# Reading a nanobody interface, swap by swap

Target, a DUF5615 domain-containing protein from Actinomycetes: MRCRFWPPRKLLIDECLSARLCGLLAEIGHDAVHVGDLGLLGKPDADVMAAAKEDERVVISADTDFGELLAKSGAALPSVVLLRRPGKTPEEQAAVLKATQ

Starting nanobody: EVQLVESGGGLVQPGGSLRLSCAASGRTSSVDEMGWFRQAPGQEREFVALIYWRGSSTDYSDSAKGRFTISRDNAKNTVYLQMNSLKPEDTGVYFCAARSVDYLLSDYWGQGTQVTVSS

Computed backbone of the complex, before any changes:
Amino acid sequence: MRCRFWPPRKLLIDECLSARLCGLLAEIGHDAVHVGDLGLLGKPDADVMAAAKEDERVVISADTDFGELLAKSGAALPSVVLLRRPGKTPEEQAAVLKATQ
Amino acid sequence: EVQLVESGGGLVQPGGSLRLSCAASGRTSSVDEMGWFRQAPGQEREFVALIYWRGSSTDYSDSAKGRFTISRDNAKNTVYLQMNSLKPEDTGVYFCAARSVDYLLSDYWGQGTQVTVSS
Repeated sequence: MRCRFWPPRKLLIDECLSARLCGLLAEIGHDAVHVGDLGLLGKPDADVMAAAKEDERVVISADTDFGELLAKSGAALPSVVLLRRPGKTPEEQAAVLKATQ
Repeated sequence: EVQLVESGGGLVQPGGSLRLSCAASGRTSSVDEMGWFRQAPGQEREFVALIYWRGSSTDYSDSAKGRFTISRDNAKNTVYLQMNSLKPEDTGVYFCAARSVDYLLSDYWGQGTQVTVSS
């Protein structure tokens, strides 16, 4: 049985994934925002990581370049979830994130 | 995977104080949030306090605000719950929890430590 009133998990959705994913993640108890909502479209991955750290959000991305950035920069960066083979639809992507809880 | 071990529970009189500890081990570099929950007999487990591991923000339940303080020691991978002005209603098993990204989005729980507030 899950706990009553656990605050929503805070996520930042990278531009390679649809902004529609945010609403689907809200339905399963996450607080997700998209980089487009923060004016970060087309910005370097380092800027996305800095915003996520400031807002205390986990970055959700399908872009393997985040893995390289983490390897170079060490442990000071926000947490990143890499969807290695995301489904094509936001619904499939949300289902993958739901299934691991 | 992450292991969580709570300690510091015990018997305390109303108005007293107690400090709980939760030591994390295993894949702790993947942990992004840690927190405390409690469960009284016959009740659902309820949220008490949360701290973000990558930042410094905290969040508290209404019943904990002003009396309890969550804090961390990153060098020890340990989270603390300082409980002041304890009331009999605070009696229960206190569980440490962690949210991690080691298998996408994962939750981990400790075994719990008993807190009893009684005359």

The site spans the target's Arg4 to Leu11 stretch, a loop bearing Glu56, and a largely hydrophobic patch around Val58, Val81 and Leu97. Numbering is sequential along each chain, without an antibody scheme. All structures and outcomes here are computed predictions, not measurements. Each trial modifies the incumbent, the best binder so far.

## Trial 1

Problem: Binder Leu50 rests on target Pro7, Gly55 grazes target Glu56, and Leu105 contacts target Arg9, His30, Leu97 and Thr100. Is L50Y+G55N+L105R a predicted gain, loss or neutral change for binding?

Solution: A large loss, with no reliable pose. Arg105 may clash electrostatically with target Arg9, but no swap is isolated.

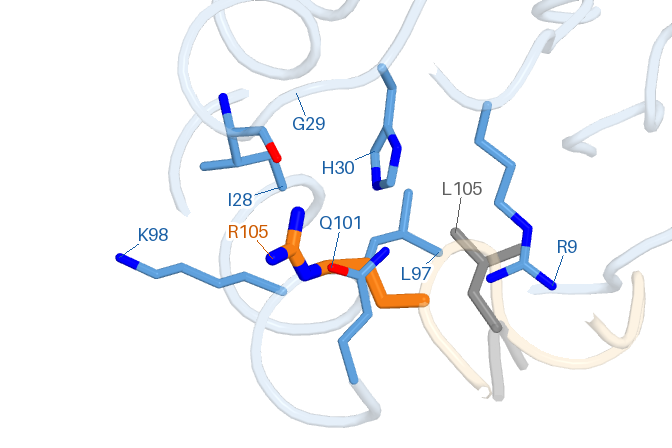
L105R on the incumbent's pose near target Arg9, His30 and Leu97, with the old side chain gray, the new orange and target residues blue. Each close-up shows one of several predicted models, with close polar atoms joined by dashes; the text follows the consensus of the predictions, so the two can differ.

## Trial 2

Problem: Gly55, in CDR2, grazes target Glu56. Does G55D enhance predicted affinity over the incumbent?

Solution: No, it is greatly diminished, and no dependable pose emerges. The added carboxylate probably repels Glu56.

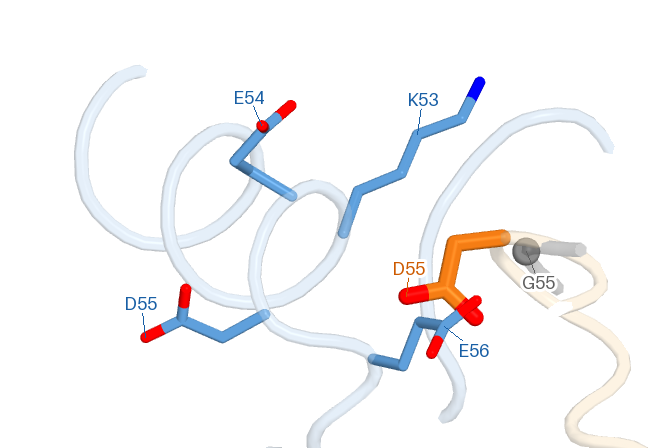
G55D on the incumbent's pose near target Asp55 and Glu56.

## Trial 3

Problem: Arg99, in CDR3, lies against target Trp6 and the like-charged Arg9, hydrogen bonding to Pro7's backbone. What does R99W do to predicted binding?

Solution: It impairs binding severely, leaving the pose uncertain. Relieving charge repulsion is apparently insufficient in this background.

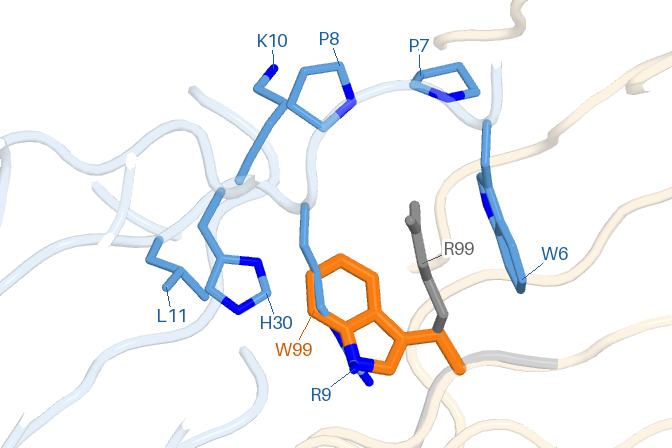
R99W on the incumbent's pose near target Trp6, Pro7 and Arg9.

## Trial 4

Problem: Asp32, in CDR1, salt bridges to target Arg9 and touches Val58. Binder Arg99 sits as before, and Tyr103 brushes target Thr100. Does D32H+R99W+Y103S raise, lower or preserve predicted binding?

Solution: It raises it, becoming the incumbent. His32 hydrogen bonds to target Ser79 and Glu56's backbone, Trp99 packs against target Trp6, Arg9, Leu11 and Val58, and Ser103 makes no lasting contact. Since R99W alone fares badly, tryptophan seems to need one or both accompanying swaps.

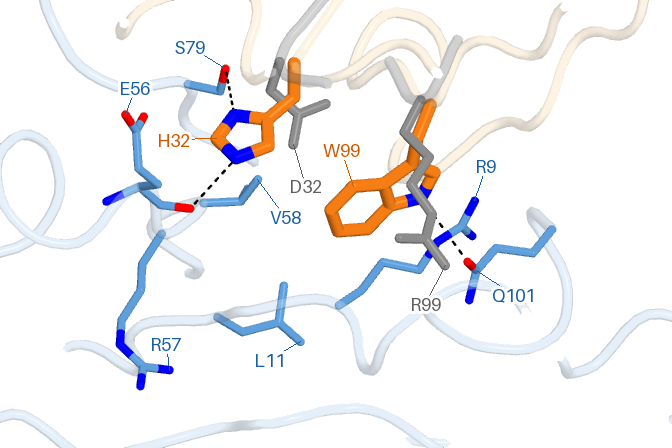
R99W and D32H near target Arg9, Leu11, Glu56, Val58 and Ser79.

## Trial 5

Problem: Val31, in CDR1, skims target Ser79. Is V31I predicted to bind more strongly or weakly than the incumbent?

Solution: Neither, so Val31 stays. Isoleucine also just skims Ser79, suggesting a peripheral position. Binder Glu33 gains a salt bridge to target Arg9 without evident benefit.

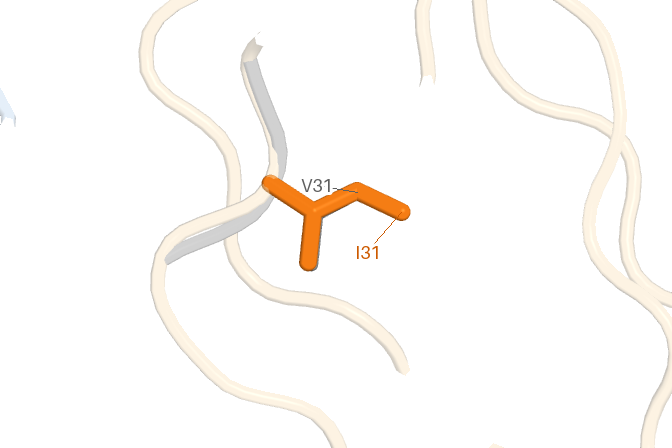
V31I, with no target residue close enough to draw.

## Trial 6

Problem: Ser57, in CDR2, hydrogen bonds to target Glu56, while Ala98, in CDR3, grazes target Trp6. Is S57Y+A98F a predicted gain, loss or neutral change?

Solution: A large loss, without a credible pose. Either ring might crowd a spot suited to a small residue.

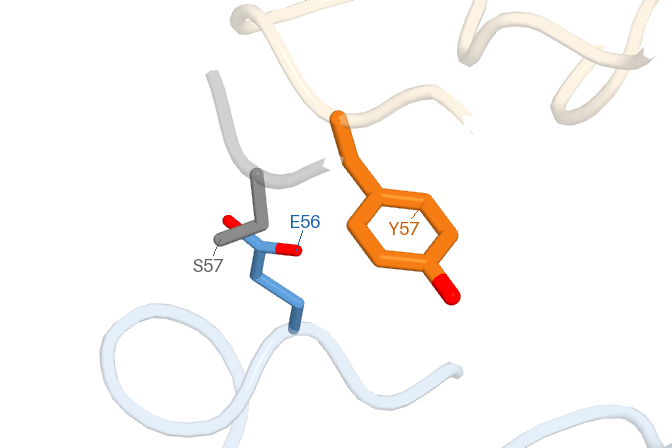
S57Y beside target Glu56.

## Trial 7

Problem: Binder Ala98 only brushes target Trp6. Does A98Y enhance predicted affinity?

Solution: No, it falls sharply. Tyr98 finds no steady partner, while binder Trp99 loses target Leu11 and binder Leu105 loses target Val81. The bulk probably distorts CDR3.

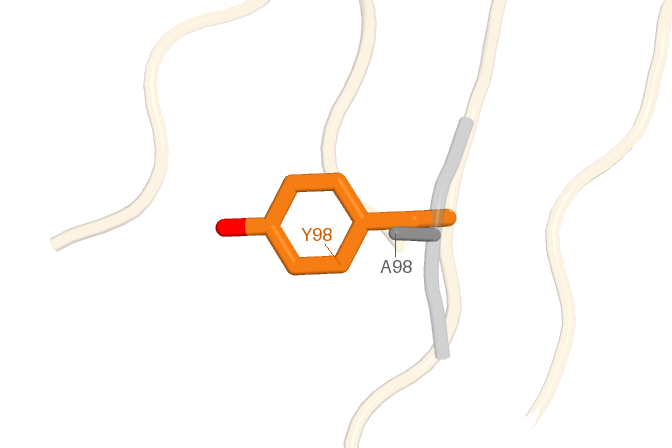
A98Y, with no target residue within drawing range.

## Trial 8

Problem: Binder His32 hydrogen bonds to target Glu56 and Ser79, and binder Glu33 leans on target Trp6. How does H32D+E33K affect predicted binding?

Solution: It impairs binding badly, and no trustworthy pose remains. Losing histidine's bonds or placing lysine near target Arg9 could each be responsible.

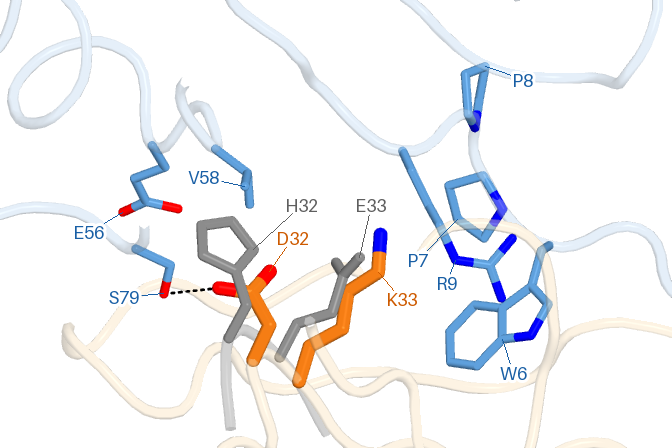
H32D and E33K near target Trp6, Arg9, Glu56 and Ser79.

## Trial 9

Problem: Binder Glu33 rests on target Trp6, and Gly55 grazes target Lys53 and Glu56. Does E33Q+G55S raise, lower or preserve predicted binding?

Solution: It raises it, and both swaps carry forward. Gln33 keeps the Trp6 contact, Ser55 hydrogen bonds to Glu56, and binder Trp99 reaches target His30. A neutral hydroxyl plausibly suits Glu56 where aspartate does not, though neither swap earns sole credit.

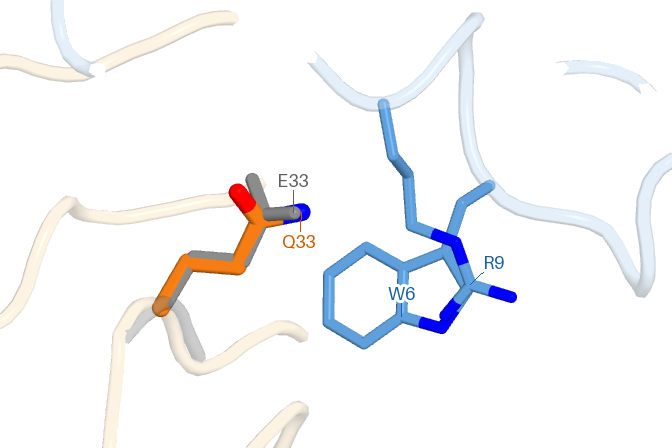
E33Q near target Trp6 and Arg9.

## Trial 10

Problem: Binder Leu50 covers target Trp6 and Pro7, Tyr52 lies against target Glu56, and Ala98 brushes Trp6. Is L50K+Y52R+A98N a stronger or weaker predicted binder than the incumbent?

Solution: Far weaker, with no reliable pose. Added positive charge near target Lys10 and lost hydrophobic packing are both suspects.

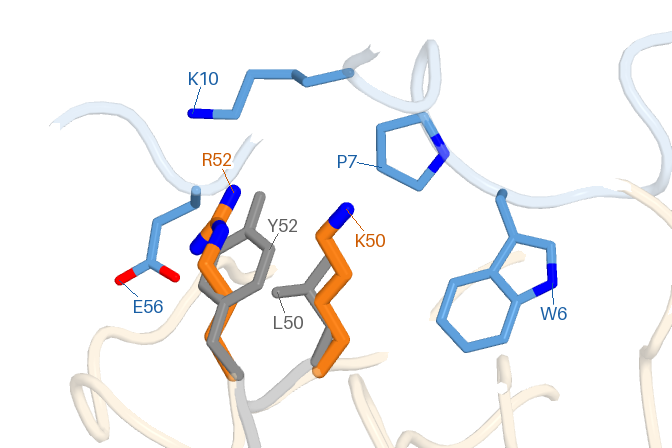
L50K and Y52R on the incumbent's pose near target Trp6, Pro7, Lys10 and Glu56.

## Trial 11

Problem: Ser103, in CDR3, skims target Thr100. Is S103D a predicted gain, loss or neutral change?

Solution: A large loss. The pose shifts: binder Asp103 and Leu104 gain backbone hydrogen bonds with target Gln101, but binder Val101 loses target Ser79 and Leu105 loses target Val81. The new bonds apparently cannot repay the lost packing.

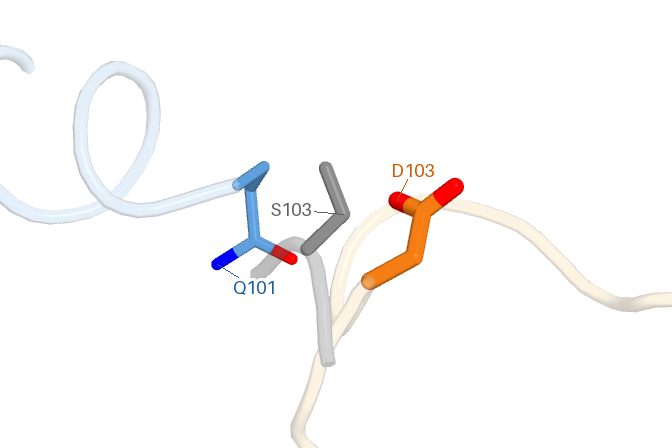
S103D near target Gln101, with the old binder laid onto the new pose.

## Trial 12

Problem: Leu50, in CDR2, sits against target Trp6 and Pro7. Does L50S enhance predicted affinity?

Solution: No, it is diminished. Ser50 only grazes Trp6, and binder Trp99 loses target His30. Serine is probably too small and polar to cover these rings.

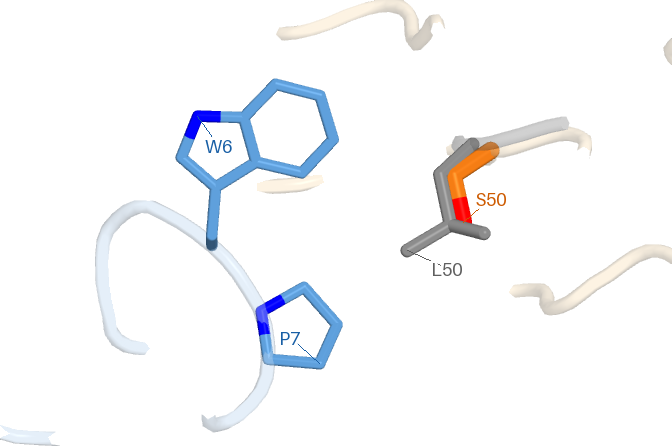
L50S near target Trp6 and Pro7.

## Trial 13

Problem: Binder Arg54 hydrogen bonds to target Ser79 and Leu77's backbone, and Ser106 grazes target Thr100. Binder Asp107 bonds to target Trp6 and salt bridges to Arg9. What does R54L+S106G+D107P do to predicted binding?

Solution: It impairs binding severely, leaving no convincing pose. Polar anchors disappear, and glycine and proline may reshape CDR3, so the cause is ambiguous.

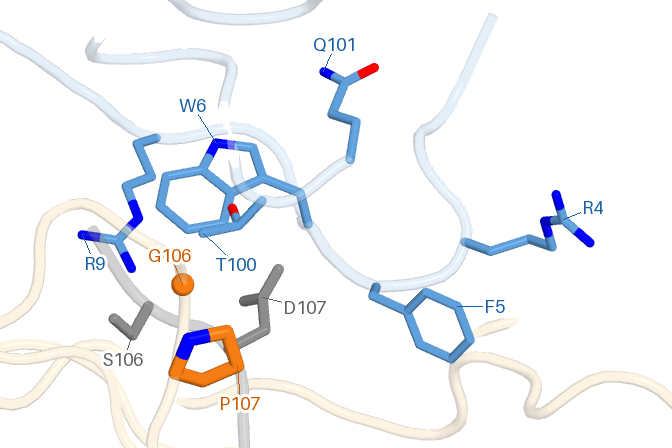
D107P and S106G near target Trp6, Arg9 and Thr100.

## Trial 14

Problem: Binder Tyr52 packs against target Glu56, Ser55 hydrogen bonds to it, and Ser103 brushes target Thr100. Does Y52G+S55I+S103T raise, lower or preserve predicted binding?

Solution: It lowers it greatly. Gly52 scarcely reaches Glu56, Ile55 meets target Lys53 and Glu56 without hydrogen bonding, and Thr103 has no steady contact. A looser hold on Glu56 is a plausible, unproven explanation.

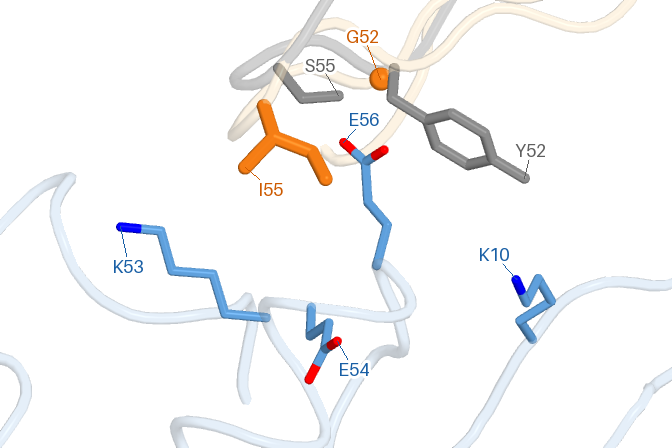
S55I and Y52G near target Lys10, Lys53 and Glu56.

## Trial 15

Problem: Leu104, in CDR3, touches target Thr100 and makes a backbone hydrogen bond with it. Is L104G a stronger or weaker predicted binder?

Solution: Neither, about on par, so Leu104 stays. Glycine merely grazes target Val81 and Thr100, suggesting that leucine's contacts contribute little.

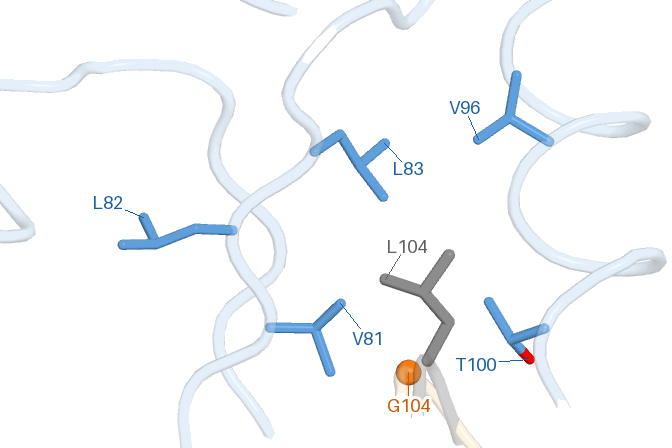
L104G near target Val81, Val96 and Thr100.

## Trial 16

Problem: Tyr52, in CDR2, lies against target Glu56. Is Y52D a predicted gain, loss or neutral change?

Solution: A large loss, with no dependable pose. Aspartate removes the ring's packing and probably repels Glu56.

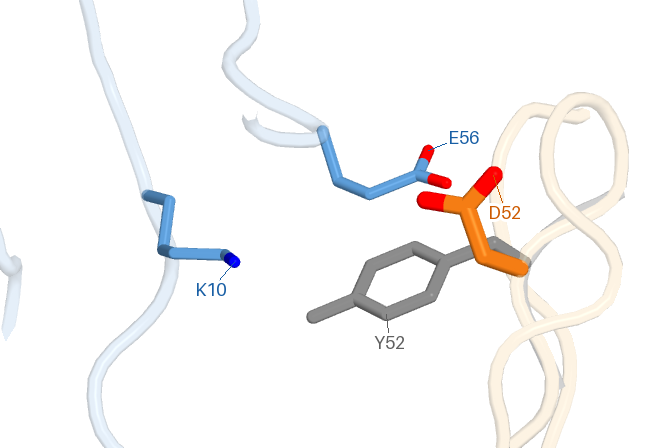
Y52D on the incumbent's pose near target Lys10 and Glu56.

## Trial 17

Problem: Binder Leu50 contacts target Trp6 and Pro7. Does L50Y enhance predicted affinity over the incumbent?

Solution: Yes, and it becomes the incumbent. Tyr50 packs against Pro7, while binder Trp99 and Leu105 gain hydrogen bonds to target Gln101. Aromatic rings often stack well on proline, which may explain the gain. The same swap's poor showing in trial 1 therefore probably reflects its companions or the earlier background.

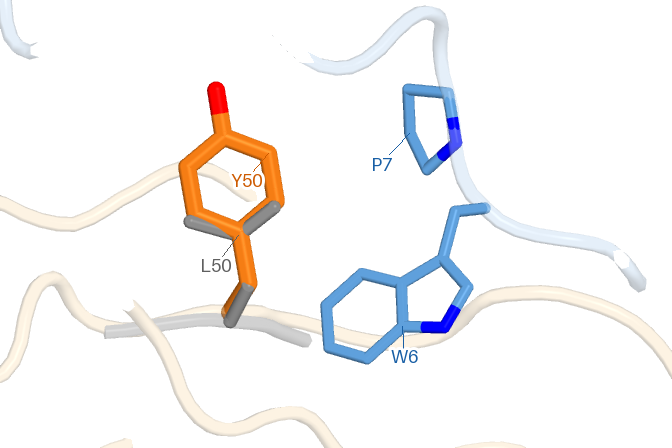
L50Y near target Trp6 and Pro7.

## What this target wants

The best design carries D32H+E33Q+L50Y+G55S+R99W+Y103S and is predicted to bind far better than the start, with a confidently modelled interface.

Its sequence: EVQLVESGGGLVQPGGSLRLSCAASGRTSSVHQMGWFRQAPGQEREFVAYIYWRSSSTDYSDSAKGRFTISRDNAKNTVYLQMNSLKPEDTGVYFCAAWSVDSLLSDYWGQGTQVTVSS

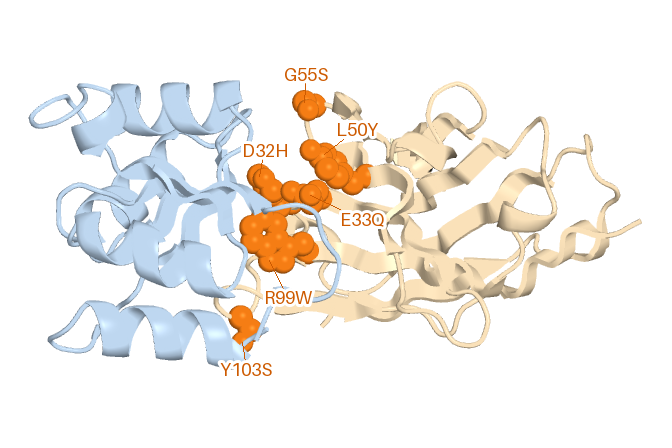
The final complex, with the target pale blue, the binder pale orange and changed side chains as orange spheres.

The predictions favor hydrophobic cover for the target's Phe5, Trp6 and Pro7, supplied by binder Phe37, Phe47, Trp109 and a large residue at 50, tyrosine doing best. Binder Trp99 spans target Trp6, Arg9, Leu11 and Val58, but succeeds only after arriving with His32 and Ser103. Binder Val101 and Leu105 cover the patch around target Val81, whereas Leu104 appears dispensable.

Around target Glu56 and Ser79, the favored design offers an aromatic ring at binder position 52 and hydrogen bonding from His32, Arg54 and Ser55. Binder Asp107 pairs with target Arg9. These roles rest partly on modelled contacts and combined swaps.

The predictions disfavor aspartate at binder positions 52, 55 and 103, a small polar residue at 50, and a bulky ring at 98.